A Minibinder for a Beta-Lactamase Hydrolase-Like Protein, Mutation by Mutation

The surface covered by this binder consisted of an exposed β-strand, the short loop that follows it, and two neighbouring helices, one rich in charged residues and the other in small nonpolar ones. It belongs to a beta-lactamase hydrolase-like protein with a phosphatase-like domain, from Alphaproteobacteria, and the sequence used may be just one domain of that protein. All structures and binding changes described here came from a model's assessment of each variant's interface, not from measurement.

Target sequence: MEIRDVTPSFAVAPQIQPSDAAELAERGFVAVVCNRPDGEEAGQPGVAAMREAAETNGLAFHHIPVAGSQFPEGAVAAFRAIRRGTEGPLLAYCRTGTRSITLDTLANPDAIDPSERLMRAANAGYDLTNLSNKLI

Starting minibinder, 74 residues: MRRLRLLLESTEPFMDGPYRTLRVYYDPEEDRVYLRVIGPGVADLTLEGDPGSGAARRLLARGRARLAEYLASR

Predicted starting complex, target first:
Amino acid sequence: MEIRDVTPSFAVAPQIQPSDAAELAERGFVAVVCNRPDGEEAGQPGVAAMREAAETNGLAFHHIPVAGSQFPEGAVAAFRAIRRGTEGPLLAYCRTGTRSITLDTLANPDAIDPSERLMRAANAGYDLTNLSNKLI
Amino acid sequence: MRRLRLLLESTEPFMDGPYRTLRVYYDPEEDRVYLRVIGPGVADLTLEGDPGSGAARRLLARGRARLAEYLASR
């Protein structure tokens, strides 16, 4: 499990497994967001299995699927609401973590300047500079 | 009066519609758990149950089934 810390309360990761839920709970995470649609690749854990594993370990589970480079305003708004409403560390995942951190950067739940959001993404290992003209 | 304690929550798209959030709360004065559904197109959909180990997960599962049923009937 490869966790990329973005802030003390937010991290992203590539695809996790149902068996990772116990370790996430032990690390102090309180919520998981899946940003992958089901069926993107062979062997991908389904959302139903991921949700059951998360909830069995006391983690909130949220499914906000986004595909390709499309980030509908509804998904951005739902992600922002979840981040703002979660008390404690939250992990968001997709295939590589890129969609997850892109959603967070667009949603801006922490209300910080675009340059700082891009720097936090870079520190976590994600180059989002192609977003700079879309951020406010 | 004590405020309700959030135990667990879940957000997901239902039937290609907007996202809905299900929340399970514990009321220590009544010693009960309650589920609320938040989002567009839901009536005041609530459930309640007995507290205890696994109660929040069971109430979420019941809530997801009830919400899917409600949305399918529309």
């Amino acid at each position: 499990m490869e966790i990329r810390d973005v802030t003390p309360s937010f991290a992203v990761a590539p695809q996790i497994q149902p068996s990772d839920a116990a370790e996430l709970a032990e690390r102090g995470f309180v919520a998981v967001v899946c940003n992958r649609p089901d069926g993107e690749e062979a062997g991908q854990p389904g959302v139903a299995a991921m949700r059951e594993a998360a909830e069995t370990n006391g983690l909130a589970f949220h499914h906000i699927p986004v595909a390709g480079s499309q980030f509908p305003e509804g998904a951005v708004a739902a992600f922002r609401a979840i981040r703002r409403g979660t008390e404690g560390p939250l992990l968001a995942y997709c295939r590589t973590g890129t969609r997850s951190i892109t959603l967070d950067t667009l949603a801006n739940p922490d209300a910080i300047d675009p340059s700082e959001r891009l720097m936090r993404a870079a520190n976590a290992g994600y180059d989002l500079t192609n977003l700079s003209n879309k951020l406010i | 009066m004590r405020r309700l304690r959030l135990l667990l929550e879940s957000t997901e798209p239902f039937m290609d519609g907007p996202y809905r959030t299900l929340r399970v709360y514990y009321d220590p004065e009544e010693d009960r758990v309650y589920l609320r559904v938040i989002g567009p197109g839901v009536a005041d959909l609530t459930l309640e149950g007995d507290p205890g180990s696994g109660a929040a997960r069971r109430l979420l599962a019941r809530g997801r089934a009830r919400l899917a049923e409600y949305l399918a009937s529309r």

In the starting model, the binder's first strand, from Leu8 to Pro13, ran alongside target Phe61, His62 and His63. Binder Tyr19, on the second strand, lay against target Ile64, Pro65, Ala75 and Ala78. From the binder's helix, Arg57 and Arg64 reached the charged target helix that carries Arg51 and Glu55. Each candidate was made by mutating the best design so far, called the incumbent, and was compared with it. All mutations were in the binder.

Candidate 1 combined Glu9→Gln and Pro13→Ser, and was predicted to bind far worse than the starting design. Glu9 had formed a backbone hydrogen bond with target Phe61 and rested against His62, while Pro13 had fitted against target His63 and Pro65. The model could not place the mutant reliably, so there were no new contacts to compare. Glutamine removes a charge, and serine replaces a rigid nonpolar ring with a small polar group. Either change might have unsettled the strand.

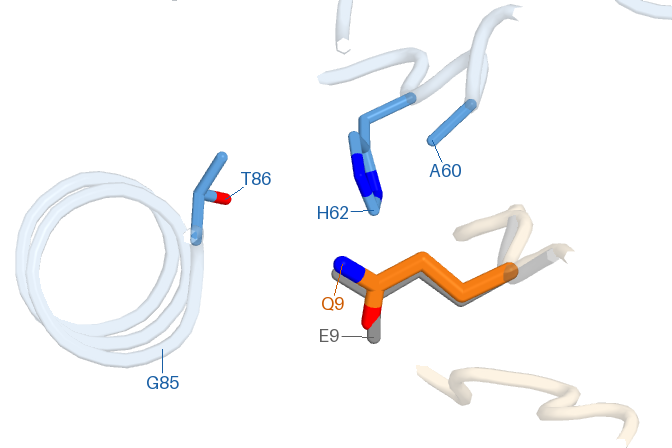
Glu9→Gln with target Ala60, His62, Gly85 and Thr86, showing the old side chain in gray, the new one in orange and the target's residues in blue. Here and below, any dashes link polar atoms that lie close in one sampled model; some don't hold up in repeat predictions, and the text doesn't count them.

Candidate 2 carried Tyr19→Thr alone, a mutation predicted to be very harmful. The tyrosine had covered the nonpolar patch formed by target Ile64, Pro65, Ala75 and Ala78, and with threonine no dependable binding arrangement emerged. A short, branched side chain probably could not reach across a surface that the broad ring had spanned.

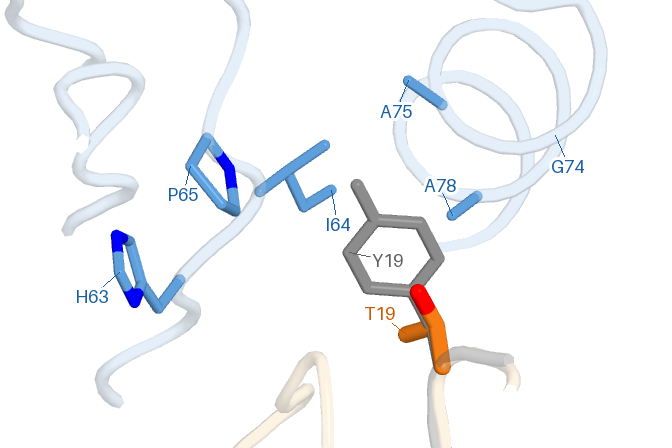
Tyr19→Thr laid onto the incumbent's pose, with target Ile64, Pro65, Ala75 and Ala78.

In candidate 3, Leu8→Glu led to much worse predicted binding. Leu8, on the binder's first strand, had leaned on target Glu55 and Gly58. The mutant's position on the target was uncertain, but the chemistry suggests a reason: glutamate gives up a nonpolar contact and brings a negative charge next to that of Glu55.

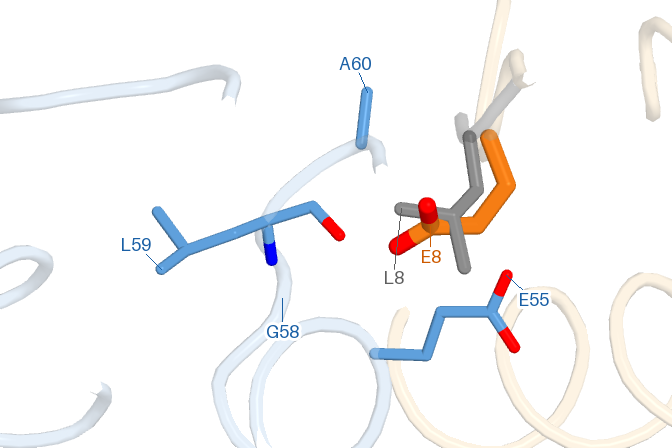
Leu8→Glu superimposed on the incumbent's pose, beside target Glu55, Gly58, Leu59 and Ala60.

Candidate 4 introduced Leu60→Arg in the binder's helix and was predicted to be strongly harmful. The leucine had only grazed target Glu55, and losing so light a contact hardly explains why the model no longer settled on a complex. Arginine might have paired with Glu55, but it also added positive charge in the vicinity of target Arg51 and the binder's own Arg57 and Arg64. Charge crowding is one possible cause.

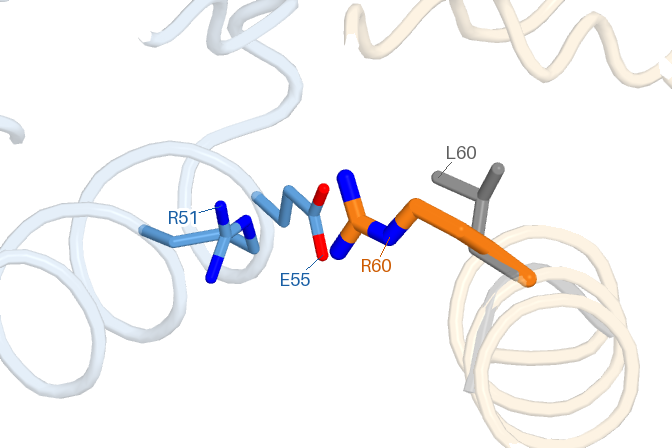
Leu60→Arg overlaid on the incumbent's pose, with target Arg51 and Glu55.

Candidate 5 paired Glu9→Ala with Tyr19→Leu. It was predicted to bind far worse, and its docking was unreliable. Alanine removed most of the side chain that had met target His62, while leucine offered the patch around target Ile64 and Ala78 a shorter, branched group in place of a flat ring. This candidate could not show how the blame was divided.

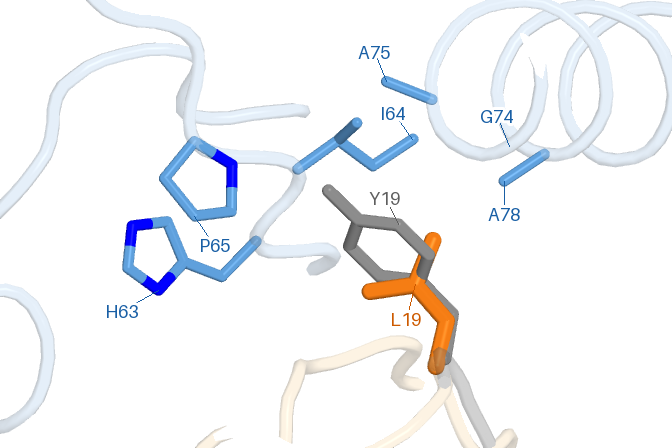
Tyr19→Leu near target Ile64, Pro65, Gly74, Ala75 and Ala78.

Leu8→Arg and Thr11→Ser together made candidate 6, also predicted to be very harmful. Thr11 had been central to the strand pairing, forming backbone hydrogen bonds with target Phe61 and His63, hydrogen bonding to His62, and nestling against His62 and Ile82. Serine keeps the hydroxyl but lacks the methyl group. Arginine at position 8 could in principle have complemented target Glu55, yet no credible complex appeared for the pair.

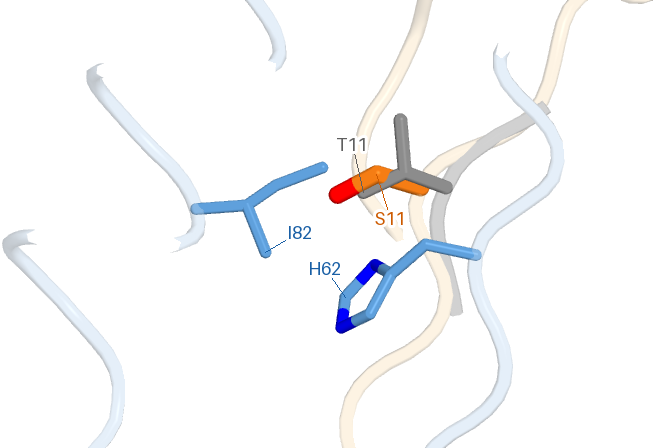
Thr11→Ser laid onto the incumbent's pose, next to target His62 and Ile82.

Candidate 7 isolated Thr11→Ser and was predicted to bind worse, though the drop was smaller than for the pair. The binder's placement was again uncertain. Threonine's branched side chain favors a strand conformation, and its methyl group can fill space near target Ile82, so serine may have weakened both shape and packing. The milder decline suggested that Leu8→Arg had added harm of its own.

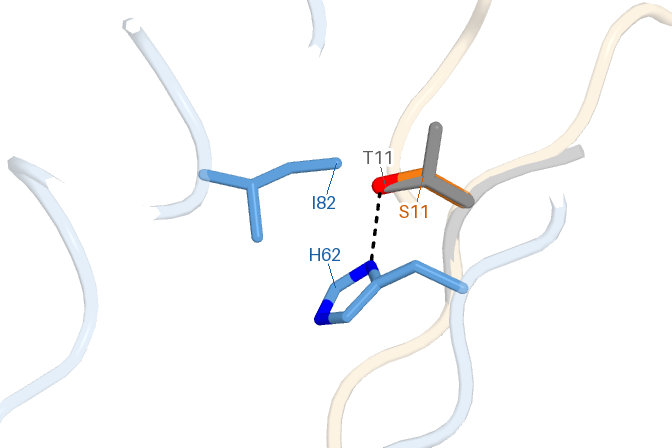
Thr11→Ser with target His62 and Ile82.

Candidate 8, with Ala56→Pro in the binder's helix, was predicted to bind better. Neither residue made lasting contact with the target. Elsewhere, binder Leu8 lost its contact with target Gly58, Glu9 lost its backbone bond to Phe61, and Thr11 lost a hydrogen bond to His62, so the contacts did not explain the gain. Proline restricts the backbone and can suit the beginning of a helix, which may have steadied the binder's fold. This candidate became the incumbent.

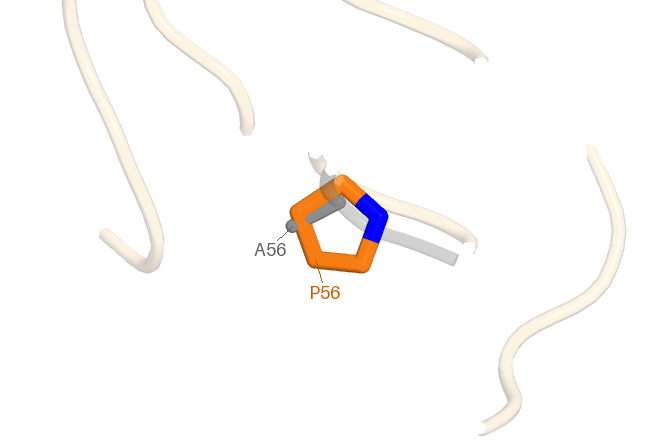
Ala56→Pro, with no target residue close enough to be drawn.

Candidate 9 added Arg58→Glu and Tyr70→His, and the prediction was for far worse binding than the new incumbent. Both positions lay in the binder's helix without a persistent target contact, yet the mutant could not be docked with any certainty. The charge reversal or the smaller, more polar ring may have disturbed the binder itself, but the contacts offered no explanation.

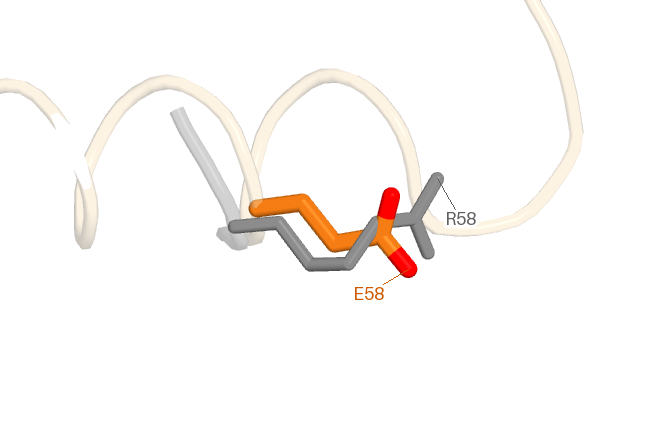
Arg58→Glu, too far from the target for any of its residues to appear.

Candidate 10 brought together Glu9→Pro and Leu60→Phe, which were predicted to be severely harmful. In the incumbent, Glu9 lay against target His62 and Leu60 brushed Glu55. The mutant had no well-defined position. Proline lacks a backbone amide hydrogen and tends to disrupt strand pairing, making it a plausible culprit, although the bulkier phenylalanine could also have contributed.

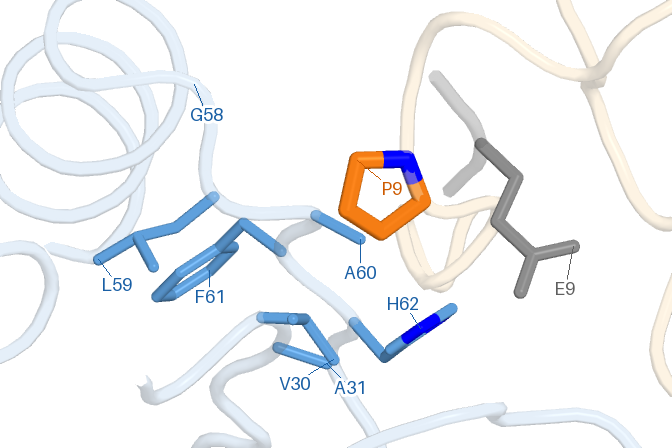
Glu9→Pro superimposed on the incumbent's pose, with target Ala60, Phe61 and His62 among the surrounding residues.

With Leu45→Met, candidate 11 was predicted to bind worse. This position sat in a binder loop, and neither side chain touched the target consistently. Methionine is similarly nonpolar but more flexible than leucine, so any effect presumably passed through the binder's own structure. The mutation was not kept.

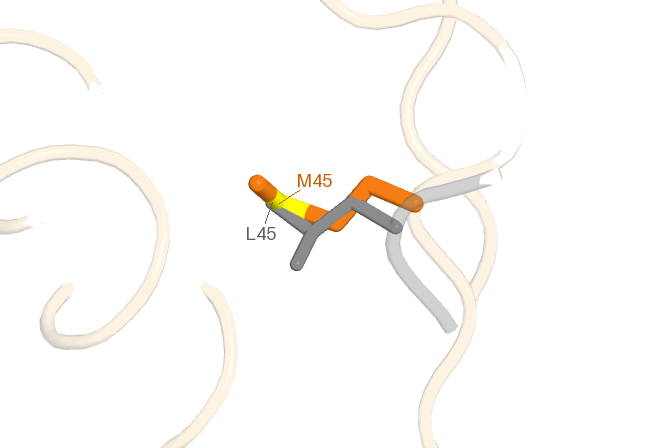
Leu45→Met, with no target residue near enough to show.

Candidate 12 combined Thr11→Ser with Met15→Ile, and its predicted binding was much worse. Thr11 had still been bonding through its backbone to target His62 and His63 and lying against Ile82, whereas Met15, in a loop, had no regular target partner. The model found no trustworthy arrangement for the mutant. Serine had already been unfavorable alone, and the separate effect of isoleucine remained unknown.

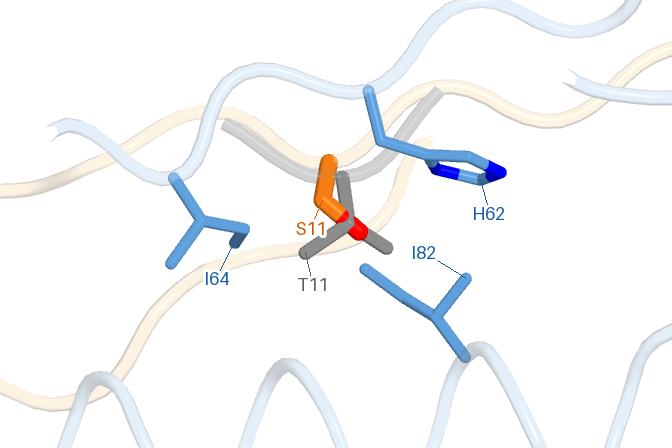
Thr11→Ser overlaid on the incumbent's pose, with target His62, Ile64 and Ile82.

Candidate 13 joined Pro18→Ala to Leu45→Met, a combination predicted to be helpful. Neither position had a stable target contact before or after. However, binder Glu9 regained its backbone bond with target Phe61 and Ser10 gained a hydrogen bond to Arg51, while Pro13 lost touch with His63. Since Leu45→Met alone had been unfavorable, the gain appeared to need Pro18→Ala, either by itself or in concert with the methionine. Removing the proline just before Tyr19 may have let the second strand relax. Both mutations entered the incumbent.

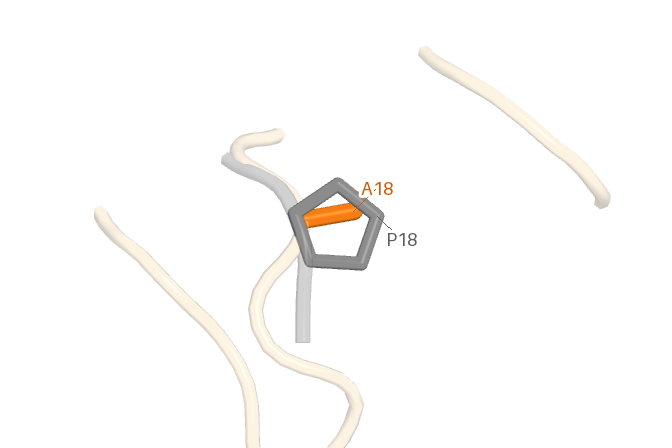
Pro18→Ala, with no target residue within drawing range.

Candidate 14 tested Tyr19→Leu alone and was predicted to bind far worse. The incumbent's tyrosine lay across target Ile64, Gly74, Ala75 and Ala78, and the leucine variant gave no convincing complex. Being nonpolar was apparently not enough here. Glycine and alanine make a shallow surface, which a flat ring probably covers better than a branched side chain.

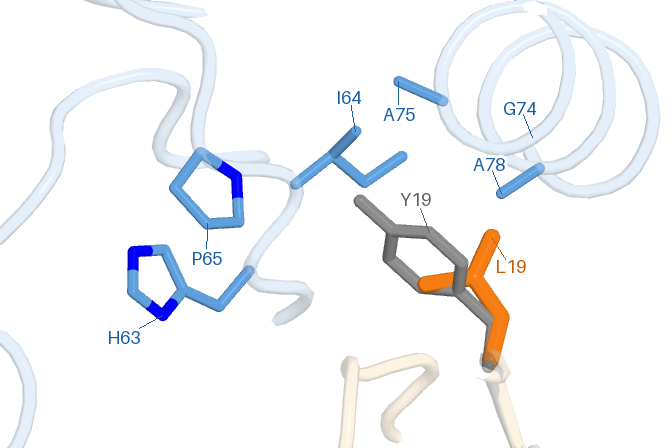
Tyr19→Leu laid onto the incumbent's pose, facing target Ile64, Gly74, Ala75 and Ala78.

For candidate 15, Leu60→Met was predicted to improve binding. Like the leucine, methionine only skimmed target Glu55, so no new contact accounted for the result. A flexible, uncharged side chain may have fitted this edge of the interface more easily, which would also be consistent with the poor showing of arginine. The incumbent now included Met60.

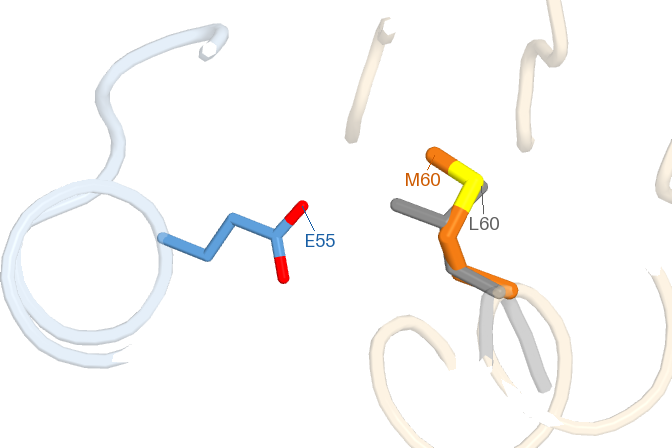
Leu60→Met beside target Glu55.

Candidate 16 carried Arg20→Tyr on the binder's second strand and was predicted to bind better. Neither arginine nor tyrosine engaged the target in a sustained way, leaving the cause uncertain. Tyrosine is well suited to β-strands and may have helped hold its neighbour Tyr19 in place. This mutation was carried forward too.

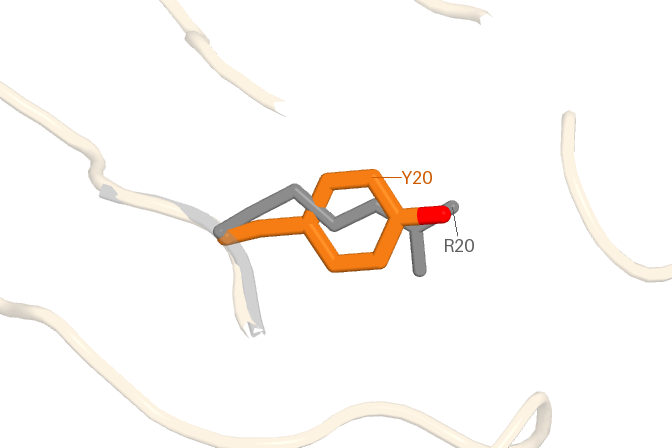
Arg20→Tyr, with no target residue close enough to appear.

Candidate 17 combined Thr11→Ser and Tyr19→Phe, and was predicted to be harmful. Serine preserved the threonine's contacts with target His62, His63 and Ile82 and added a hydrogen bond to His62. Phenylalanine kept the tyrosine's contacts and also reached target Pro65, while binder Pro13 met His63 again. The decline was therefore not explained by lost contacts, a reminder that more contacts need not mean better predicted binding.

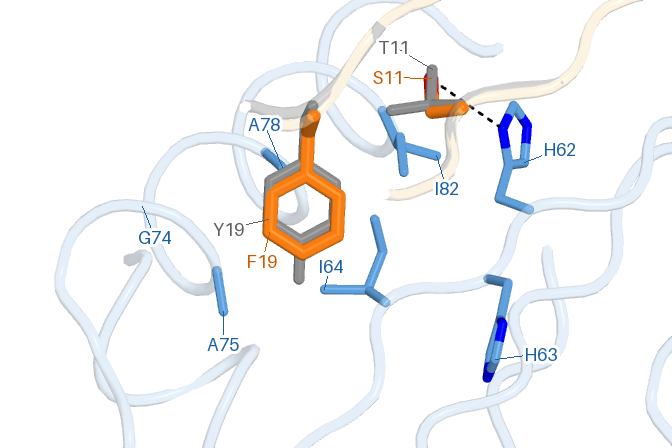
Tyr19→Phe and Thr11→Ser, with target His62, His63, Ile64, Ala75, Ala78 and Ile82.

Candidate 18 had only Tyr19→Phe, which was predicted to be harmless, leaving binding about the same. The ring again covered target Ile64, Pro65, Gly74, Ala75 and Ala78, and binder Pro13 again touched His63. Tyrosine's hydroxyl thus seemed dispensable, and the comparison pointed to serine as the liability in candidate 17. With no clear gain, the incumbent kept Tyr19.

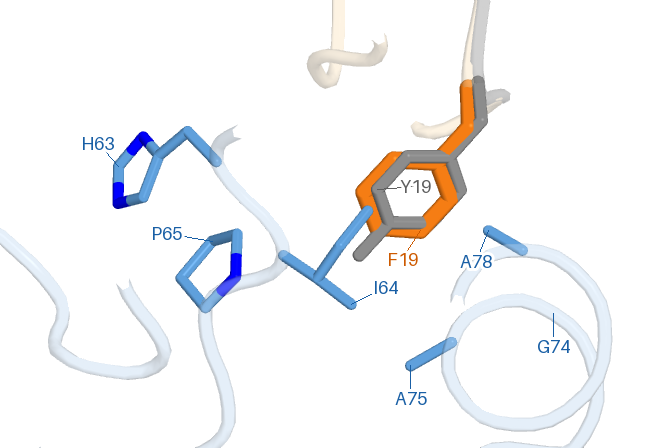
Tyr19→Phe with target Ile64, Pro65, Gly74, Ala75 and Ala78.

Candidate 19 introduced Glu12→Arg and was predicted to bind far worse. Glu12, on the binder's first strand, had formed a salt bridge with target Arg51, and after the charge reversal the model could not position the binder dependably. The likely reason was that an attraction had become a repulsion, at a target residue that already had binder Arg64 close by.

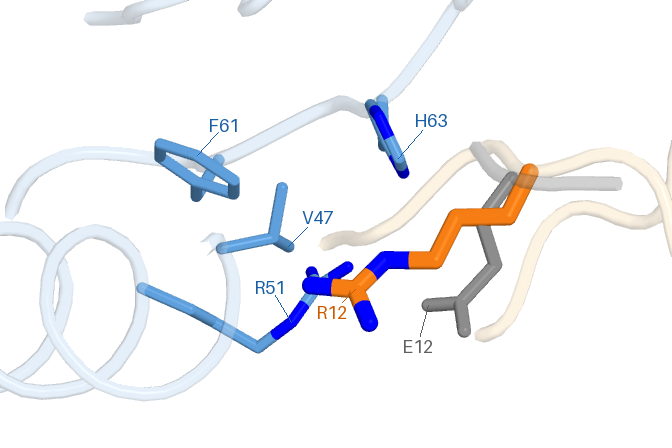
Glu12→Arg superimposed on the incumbent's pose, with target Val47, Arg51, Phe61 and His63.

The best design overall was candidate 16, carrying Pro18→Ala, Arg20→Tyr, Leu45→Met, Ala56→Pro and Leu60→Met. It was predicted to bind far better than the starting design, and its interface was modelled with confidence.

Final sequence: MRRLRLLLESTEPFMDGAYYTLRVYYDPEEDRVYLRVIGPGVADMTLEGDPGSGAPRRLMARGRARLAEYLASR

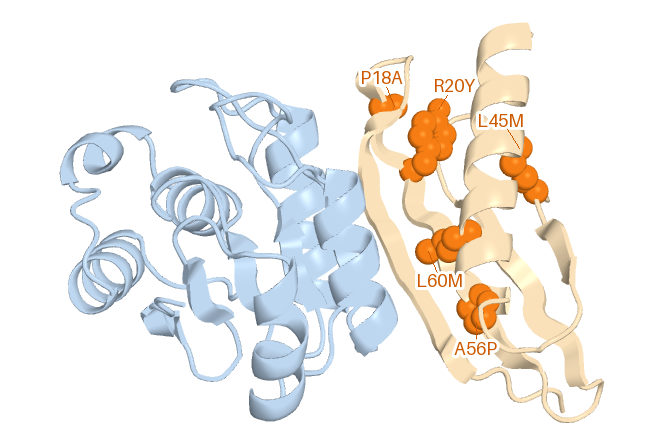
The whole final complex, with the target in pale blue, the binder in pale orange and the side chains that differ from the start as orange spheres.

For this target, the predictions favored a binder strand running along target Phe61 to His63, held by hydrogen bonds from binder Glu9, Ser10 and Thr11. Threonine was preferred over serine at position 11, next to target His62 and Ile82. Position 19 called for an aromatic ring, tyrosine or phenylalanine, over target Ile64, Gly74, Ala75 and Ala78. The charged helix was met by binder Glu12 and Ser10 at target Arg51 and by nonpolar Leu8 at Glu55. In the final model, binder Arg57 also formed salt bridges with target Glu52 and Glu55, although that position was never varied.

The predictions argued against threonine or leucine at position 19, glutamate at position 8, and arginine at positions 12 or 60. Glu9 and Pro13 were changed only in double mutants, all unfavorable, so keeping them was the cautious choice. The retained mutations all lay at positions with little or no target contact, including Met60 at the rim. What the predictions favored, then, was preserving the strand pairing, the aromatic patch and the complementary charges while adjusting the scaffold that presented them.